The target, chromosomal phosphoglycolate phosphatase from Bacillota: MNIDSIIFDLDGTLWDSTEGVLESWNQTMEKFSEIRKELTVEDIKGVMGLTIEDIAVKLFPDLDDRQRLNIIKQCCEDECKLLEVKGGVLFPKLEEVLKELSKKYKLFIVSNCQCGYIEAFFKAHKLEEYFVDFENPGRTGLTKGENIKLVMERNNLKSSIYVGDTAGDQKAAKVAGIPFIYARYGFGEVNEYDYIMDSFEELLEIV

The starting binder, a 113-residue nanobody: QVQLQESGGGLVQPGGSLRLSCAASGTIVSLTSMGWYRQAPGKERELVASIMRGGTILYAESVEGRFTISRDNVKNTLYLQMNSLKPEDTAMYYCRDKLKMSWGQGTQVTVSS

The site includes a target loop running from Phe131 to Glu135, together with Lys106 on a strand. Helices contribute Phe122 and many polar residues, among them Glu119, Lys123, Glu128, Arg139, Arg154 and Asn155.

All structures and outcomes described here are predictions from a structural model, plausible but untested by experiment. Numbering is sequential along each chain and follows no antibody scheme. Each replacement is made in the incumbent, the best binder so far. Initially this is the starting nanobody, which has no reliable placement on the target.

## Design 1: position 33

In the binder's CDR1, serine 33, which has no assignable contacts, changes to asparagine. Applied to the incumbent, the replacement is predicted to disfavor binding and is dropped. Placement remains uncertain, so no contact explains the result.

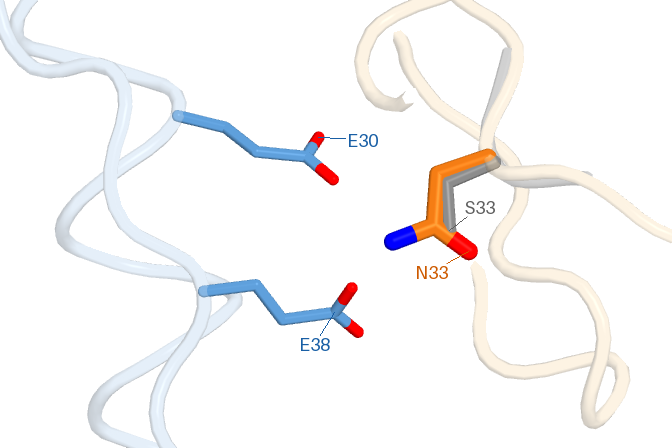
Serine 33 (gray) to asparagine (orange), with target Glu30 and Glu38 (blue) and the old binder overlaid on the new pose. Each close-up shows one of several predicted models, with close polar atoms joined by dashes; the discussion ignores those that don't recur across predictions.

## Design 2: position 99

Leucine 99 to arginine adds a charge to CDR3, where the leucine has no established partner. Benchmarked against the incumbent, the variant ranks lower for predicted binding. It too lacks a dependable pose, and leucine stays.

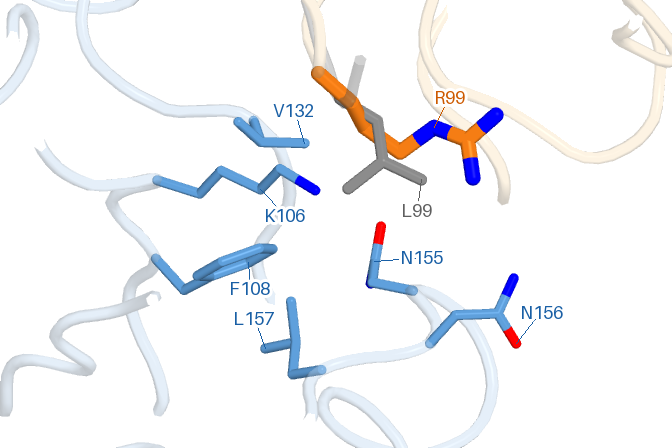
Leucine 99 to arginine, with target Lys106, Val132 and Asn155.

## Design 3: position 56

Threonine 56 to aspartate makes a CDR2 residue with undefined contacts acidic. The replacement is expected to weaken binding and is set aside. The complex is too uncertain to suggest why.

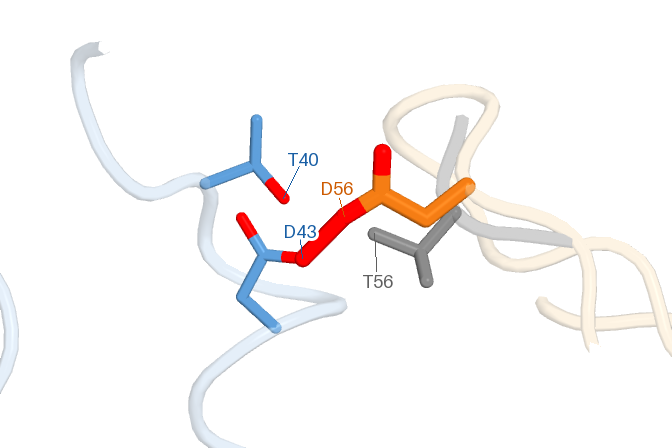
Threonine 56 to aspartate, with target Thr40 and Asp43 and the old binder overlaid on the new pose.

## Design 4: position 53

Arginine 53 to glutamate reverses a CDR2 charge that has no known partner. Made in the incumbent, the reversal disfavors modelled binding and is discarded. No trustworthy contacts emerge to account for this.

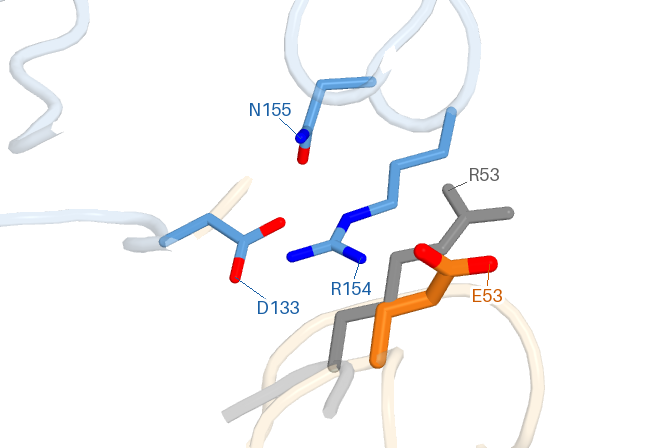
Arginine 53 to glutamate, with target Asp133, Arg154 and Asn155.

## Design 5: position 101

Methionine 101 to aspartate puts a short acid in CDR3, where the methionine's contacts are unresolved. The variant ranks below the incumbent for predicted binding. Its placement is also unsettled, and methionine remains.

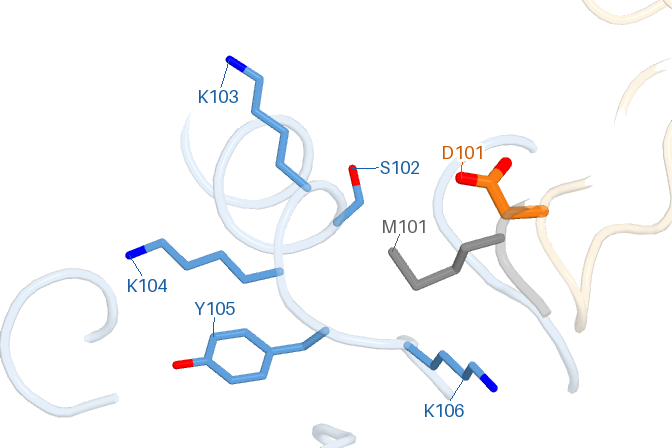
Methionine 101 to aspartate, with target Ser102 through Lys106.

## Design 6: position 53

Arginine 53 to isoleucine exchanges the CDR2 cation, still without a defined partner, for a branched hydrocarbon. The replacement is expected to improve binding greatly, and this design becomes the incumbent.

The nanobody now takes a well-defined position, with Ile53 against target Arg154. Arginine would probably be repelled there, whereas isoleucine can lie along the nonpolar part of that side chain. Since glutamate does not help, hydrophobic fit seems to matter beyond the removal of positive charge.

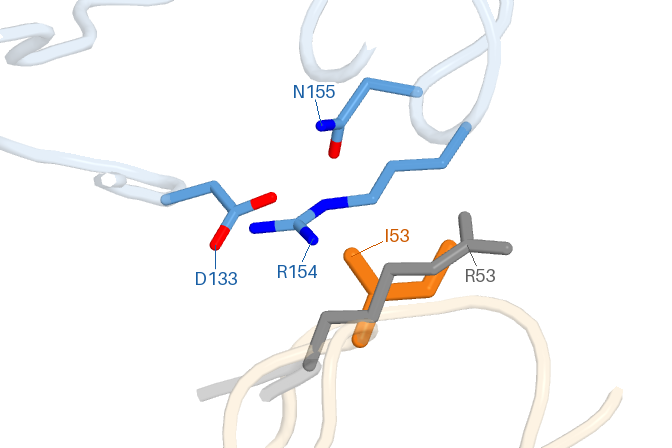
Arginine 53 to isoleucine, with target Asp133, Arg154 and Asn155.

## Design 7: position 54

Glycine 54 to glutamate adds a side chain where the CDR2 backbone hydrogen-bonds to target Arg139. Applied to the incumbent, it strongly disfavors predicted binding and is not kept.

Glu54 touches target Arg139 and Arg154, but loses the backbone bond and sits close to target Asp133. Repulsion between the two acids is a likely cause. Binder Tyr37 also loses its hydrogen bond to target Glu128, and binder Lys98 its salt bridge to the same residue.

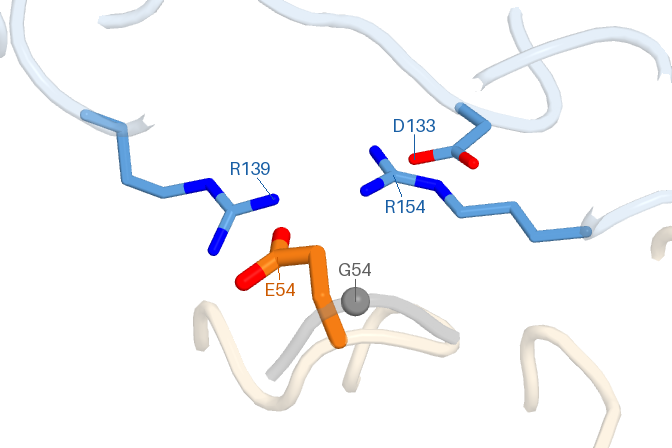
Glycine 54 to glutamate, with target Asp133, Arg139 and Arg154.

## Design 8: position 52

Methionine 52 to phenylalanine alters a CDR2 residue resting on target Glu128 and Phe134. The variant ranks above the incumbent for computed binding and takes its place.

Phe52 meets target Val132 and Phe134, while binder Ile53 gains contact with target Asp133. A rigid aromatic ring plausibly suits this nonpolar patch. The same Tyr37 and Lys98 interactions with target Glu128 disappear as in design 7, which suggests that they are dispensable.

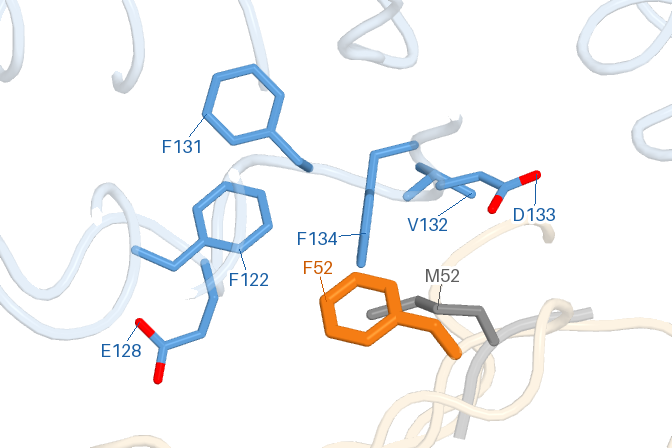
Methionine 52 to phenylalanine, with target Glu128, Val132, Asp133 and Phe134.

## Design 9: position 54

Glycine 54 to histidine revisits the residue whose backbone bonds to target Arg139. The replacement is expected to improve binding and is carried forward.

His54 lies against target Phe134 and Arg139 and hydrogen-bonds to the Phe134 backbone. There is apparently room for a side chain here, and a largely neutral ring may fill it without the repulsion that glutamate meets.

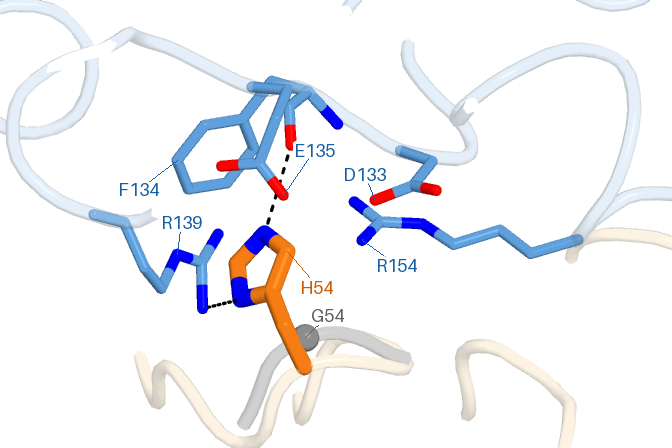
Glycine 54 to histidine, with target Asp133, Phe134 and Arg139.

## Design 10: position 53

Isoleucine 53 to leucine moves the branch point of a side chain touching target Asp133 and Arg154. In the incumbent, this change disfavors predicted binding, so isoleucine stays.

Leu53 keeps only the Arg154 contact. Because the two residues are isomers, the difference probably lies in shape.

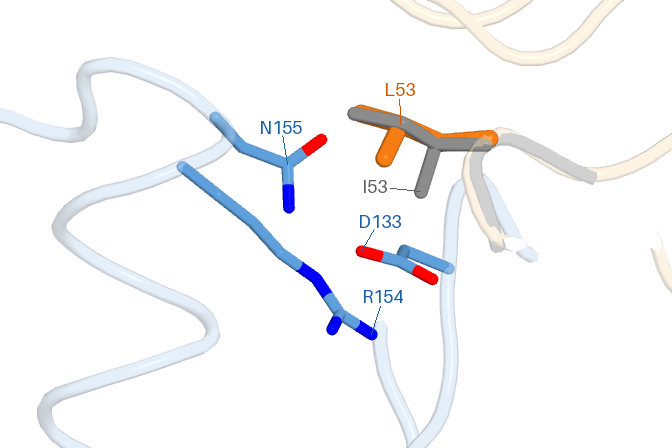
Isoleucine 53 to leucine, with target Asp133, Arg154 and Asn155.

## Design 11: position 98

Lysine 98 to tyrosine changes a CDR3 residue that hydrogen-bonds to the backbone of target Glu128 and Phe131. Benchmarked against the incumbent, the variant ranks far lower for modelled binding and is dropped.

The nanobody adopts a different pose, with Tyr98 on target Leu142 and Leu150. Lysine's ammonium group can serve two carbonyls at once, an anchoring role that tyrosine is unlikely to reproduce.

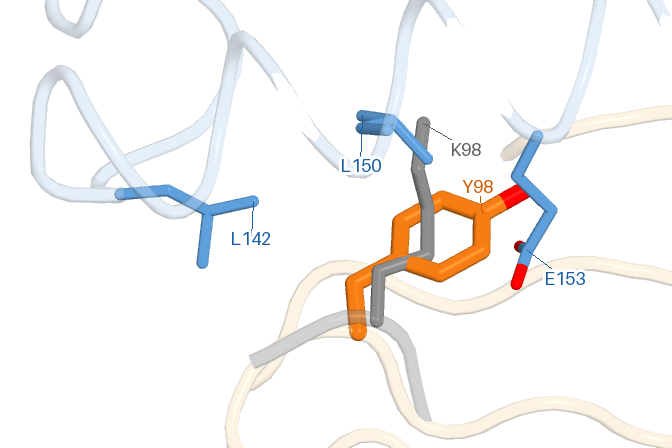
Lysine 98 to tyrosine, with target Leu142, Leu150 and Glu153 and the old binder overlaid on the new pose.

## Design 12: position 58

Leucine 58 to isoleucine reshapes a CDR2 side chain lying against target Glu119, Phe122 and Glu128. The replacement is expected to leave binding about as it is, and the incumbent stands.

Ile58 retains Phe122 and Glu128, so the lost Glu119 contact may contribute little.

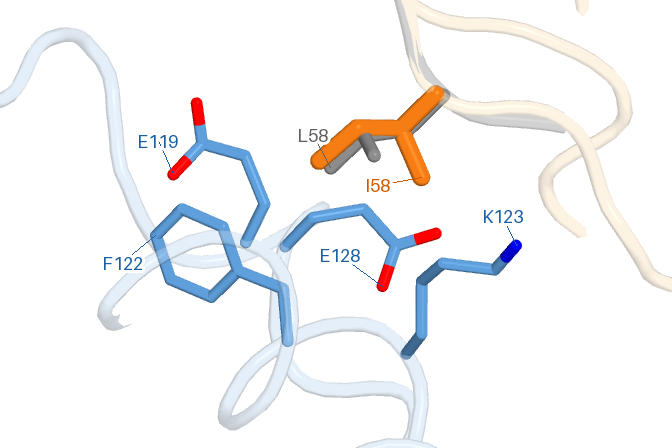
Leucine 58 to isoleucine, with target Glu119, Phe122 and Glu128.

## Design 13: position 33

Serine 33 to isoleucine replaces the CDR1 residue that now hydrogen-bonds to the backbone of target Val132. Applied to the incumbent, it sharply disfavors predicted binding and is discarded.

The binder can no longer be placed reliably. Loss of the hydroxyl, added bulk or both may be responsible.

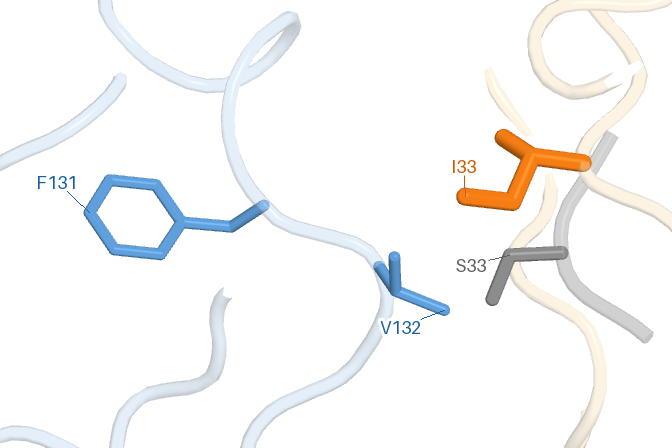
Serine 33 to isoleucine, with target Phe131 and Val132.

## Design 14: position 52

Phenylalanine 52 to glutamate substitutes an acid for the ring on target Val132 and Phe134. The variant ranks far below the incumbent for computed binding, and phenylalanine is retained.

No dependable pose survives. A carboxylate is costly to strip of water, and these nonpolar side chains presumably offer little in return.

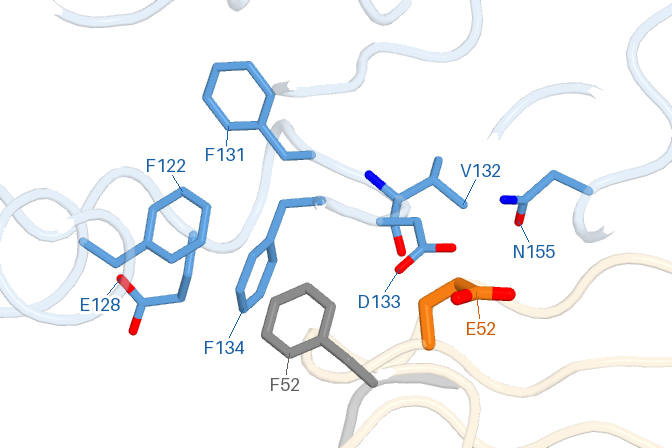
Phenylalanine 52 to glutamate, with target Glu128, Val132, Asp133 and Phe134.

## Design 15: position 99

Leucine 99 to isoleucine alters the CDR3 side chain that now touches target Lys106, Val132 and Asn155. The replacement is expected to weaken binding greatly and is not adopted.

Ile99 still touches Val132 and Asn155, but meets Lys106 through a backbone hydrogen bond. Binder Glu61 gains a salt bridge to target Lys126, and binder Met101 reaches Lys106, while binder Lys98 loses its bond to the target Glu128 backbone. Branching nearer the main chain may disturb CDR3, though these mixed changes do not readily explain so large a loss.

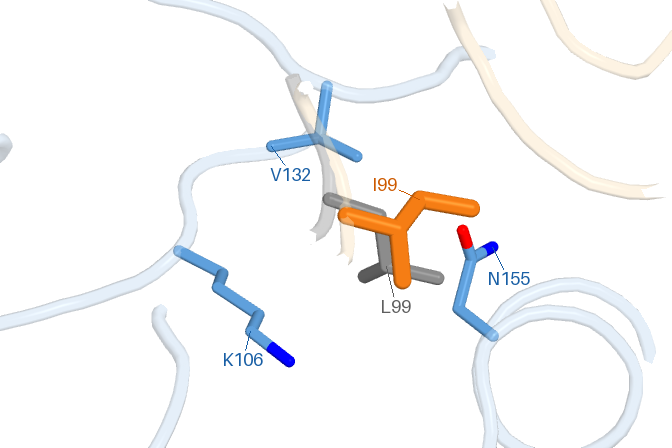
Leucine 99 to isoleucine, with target Lys106, Val132 and Asn155.

## Design 16: position 99

Leucine 99 to proline puts a ring in place of the side chain spanning target Lys106, Val132 and Asn155. Made in the incumbent, it strongly disfavors modelled binding, and leucine stays.

Pro99 touches Val132 and bonds to Lys106 through its backbone, but misses Asn155. Binder Ile53 also loses contact with target Asp133. Both proline and isoleucine give up leucine's packing against Lys106, suggesting that its reach matters.

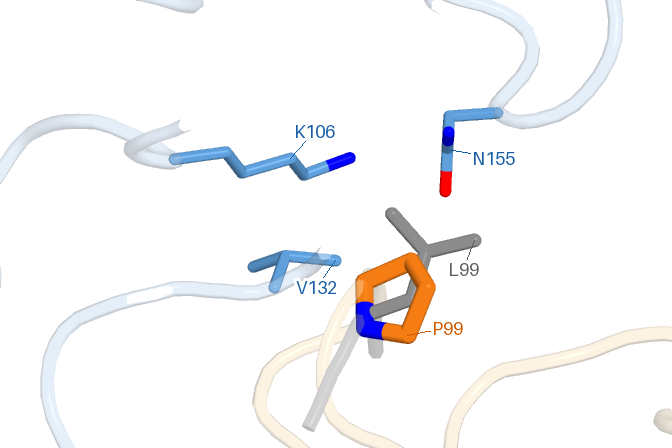
Leucine 99 to proline, with target Lys106, Val132 and Asn155.

## The resulting interface

Design 9 is the best overall and ranks far above the start for predicted binding. It carries methionine 52 to phenylalanine, arginine 53 to isoleucine and glycine 54 to histidine.

Its sequence: QVQLQESGGGLVQPGGSLRLSCAASGTIVSLTSMGWYRQAPGKERELVASIFIHGTILYAESVEGRFTISRDNVKNTLYLQMNSLKPEDTAMYYCRDKLKMSWGQGTQVTVSS

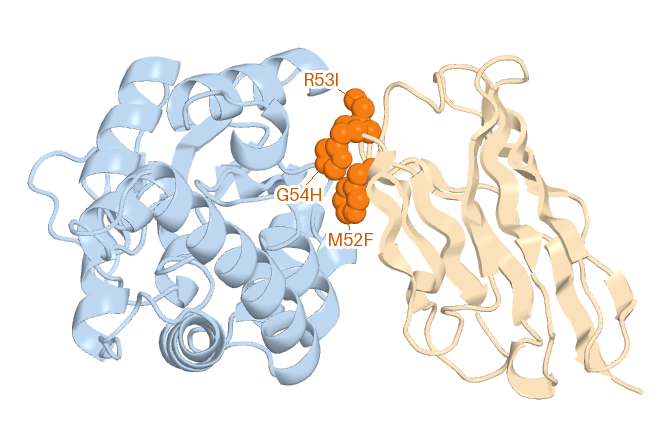
The final complex, with the target pale blue, the binder pale orange and the replaced side chains Phe52, Ile53 and His54 as orange spheres.

The predictions favor a binder whose CDR2 covers the target loop with largely uncharged side chains. Position 52 prefers an aromatic ring against target Val132 and Phe134, position 53 isoleucine against Asp133 and Arg154, and position 54 a hydrogen-bonding ring beside Phe134 and Arg139.

They also favor keeping three original binder residues: the small hydroxyl-bearing Ser33 and the cationic Lys98, both bonded to the target backbone, and Leu99 for its shape. Position 58 accepts either leucine or isoleucine. Binder Thr56 touches target Glu119 and Phe134, while two untested framework residues complete the interface, Leu47 against target Glu128 and Glu129, and Glu64 in a salt bridge with target Lys123.

The predictions argue against glutamate at binder positions 52 to 54, larger side chains at 33, tyrosine at 98, and arginine or proline at 99. At positions 53 and 99, even an exchange between leucine and isoleucine is expected to weaken binding.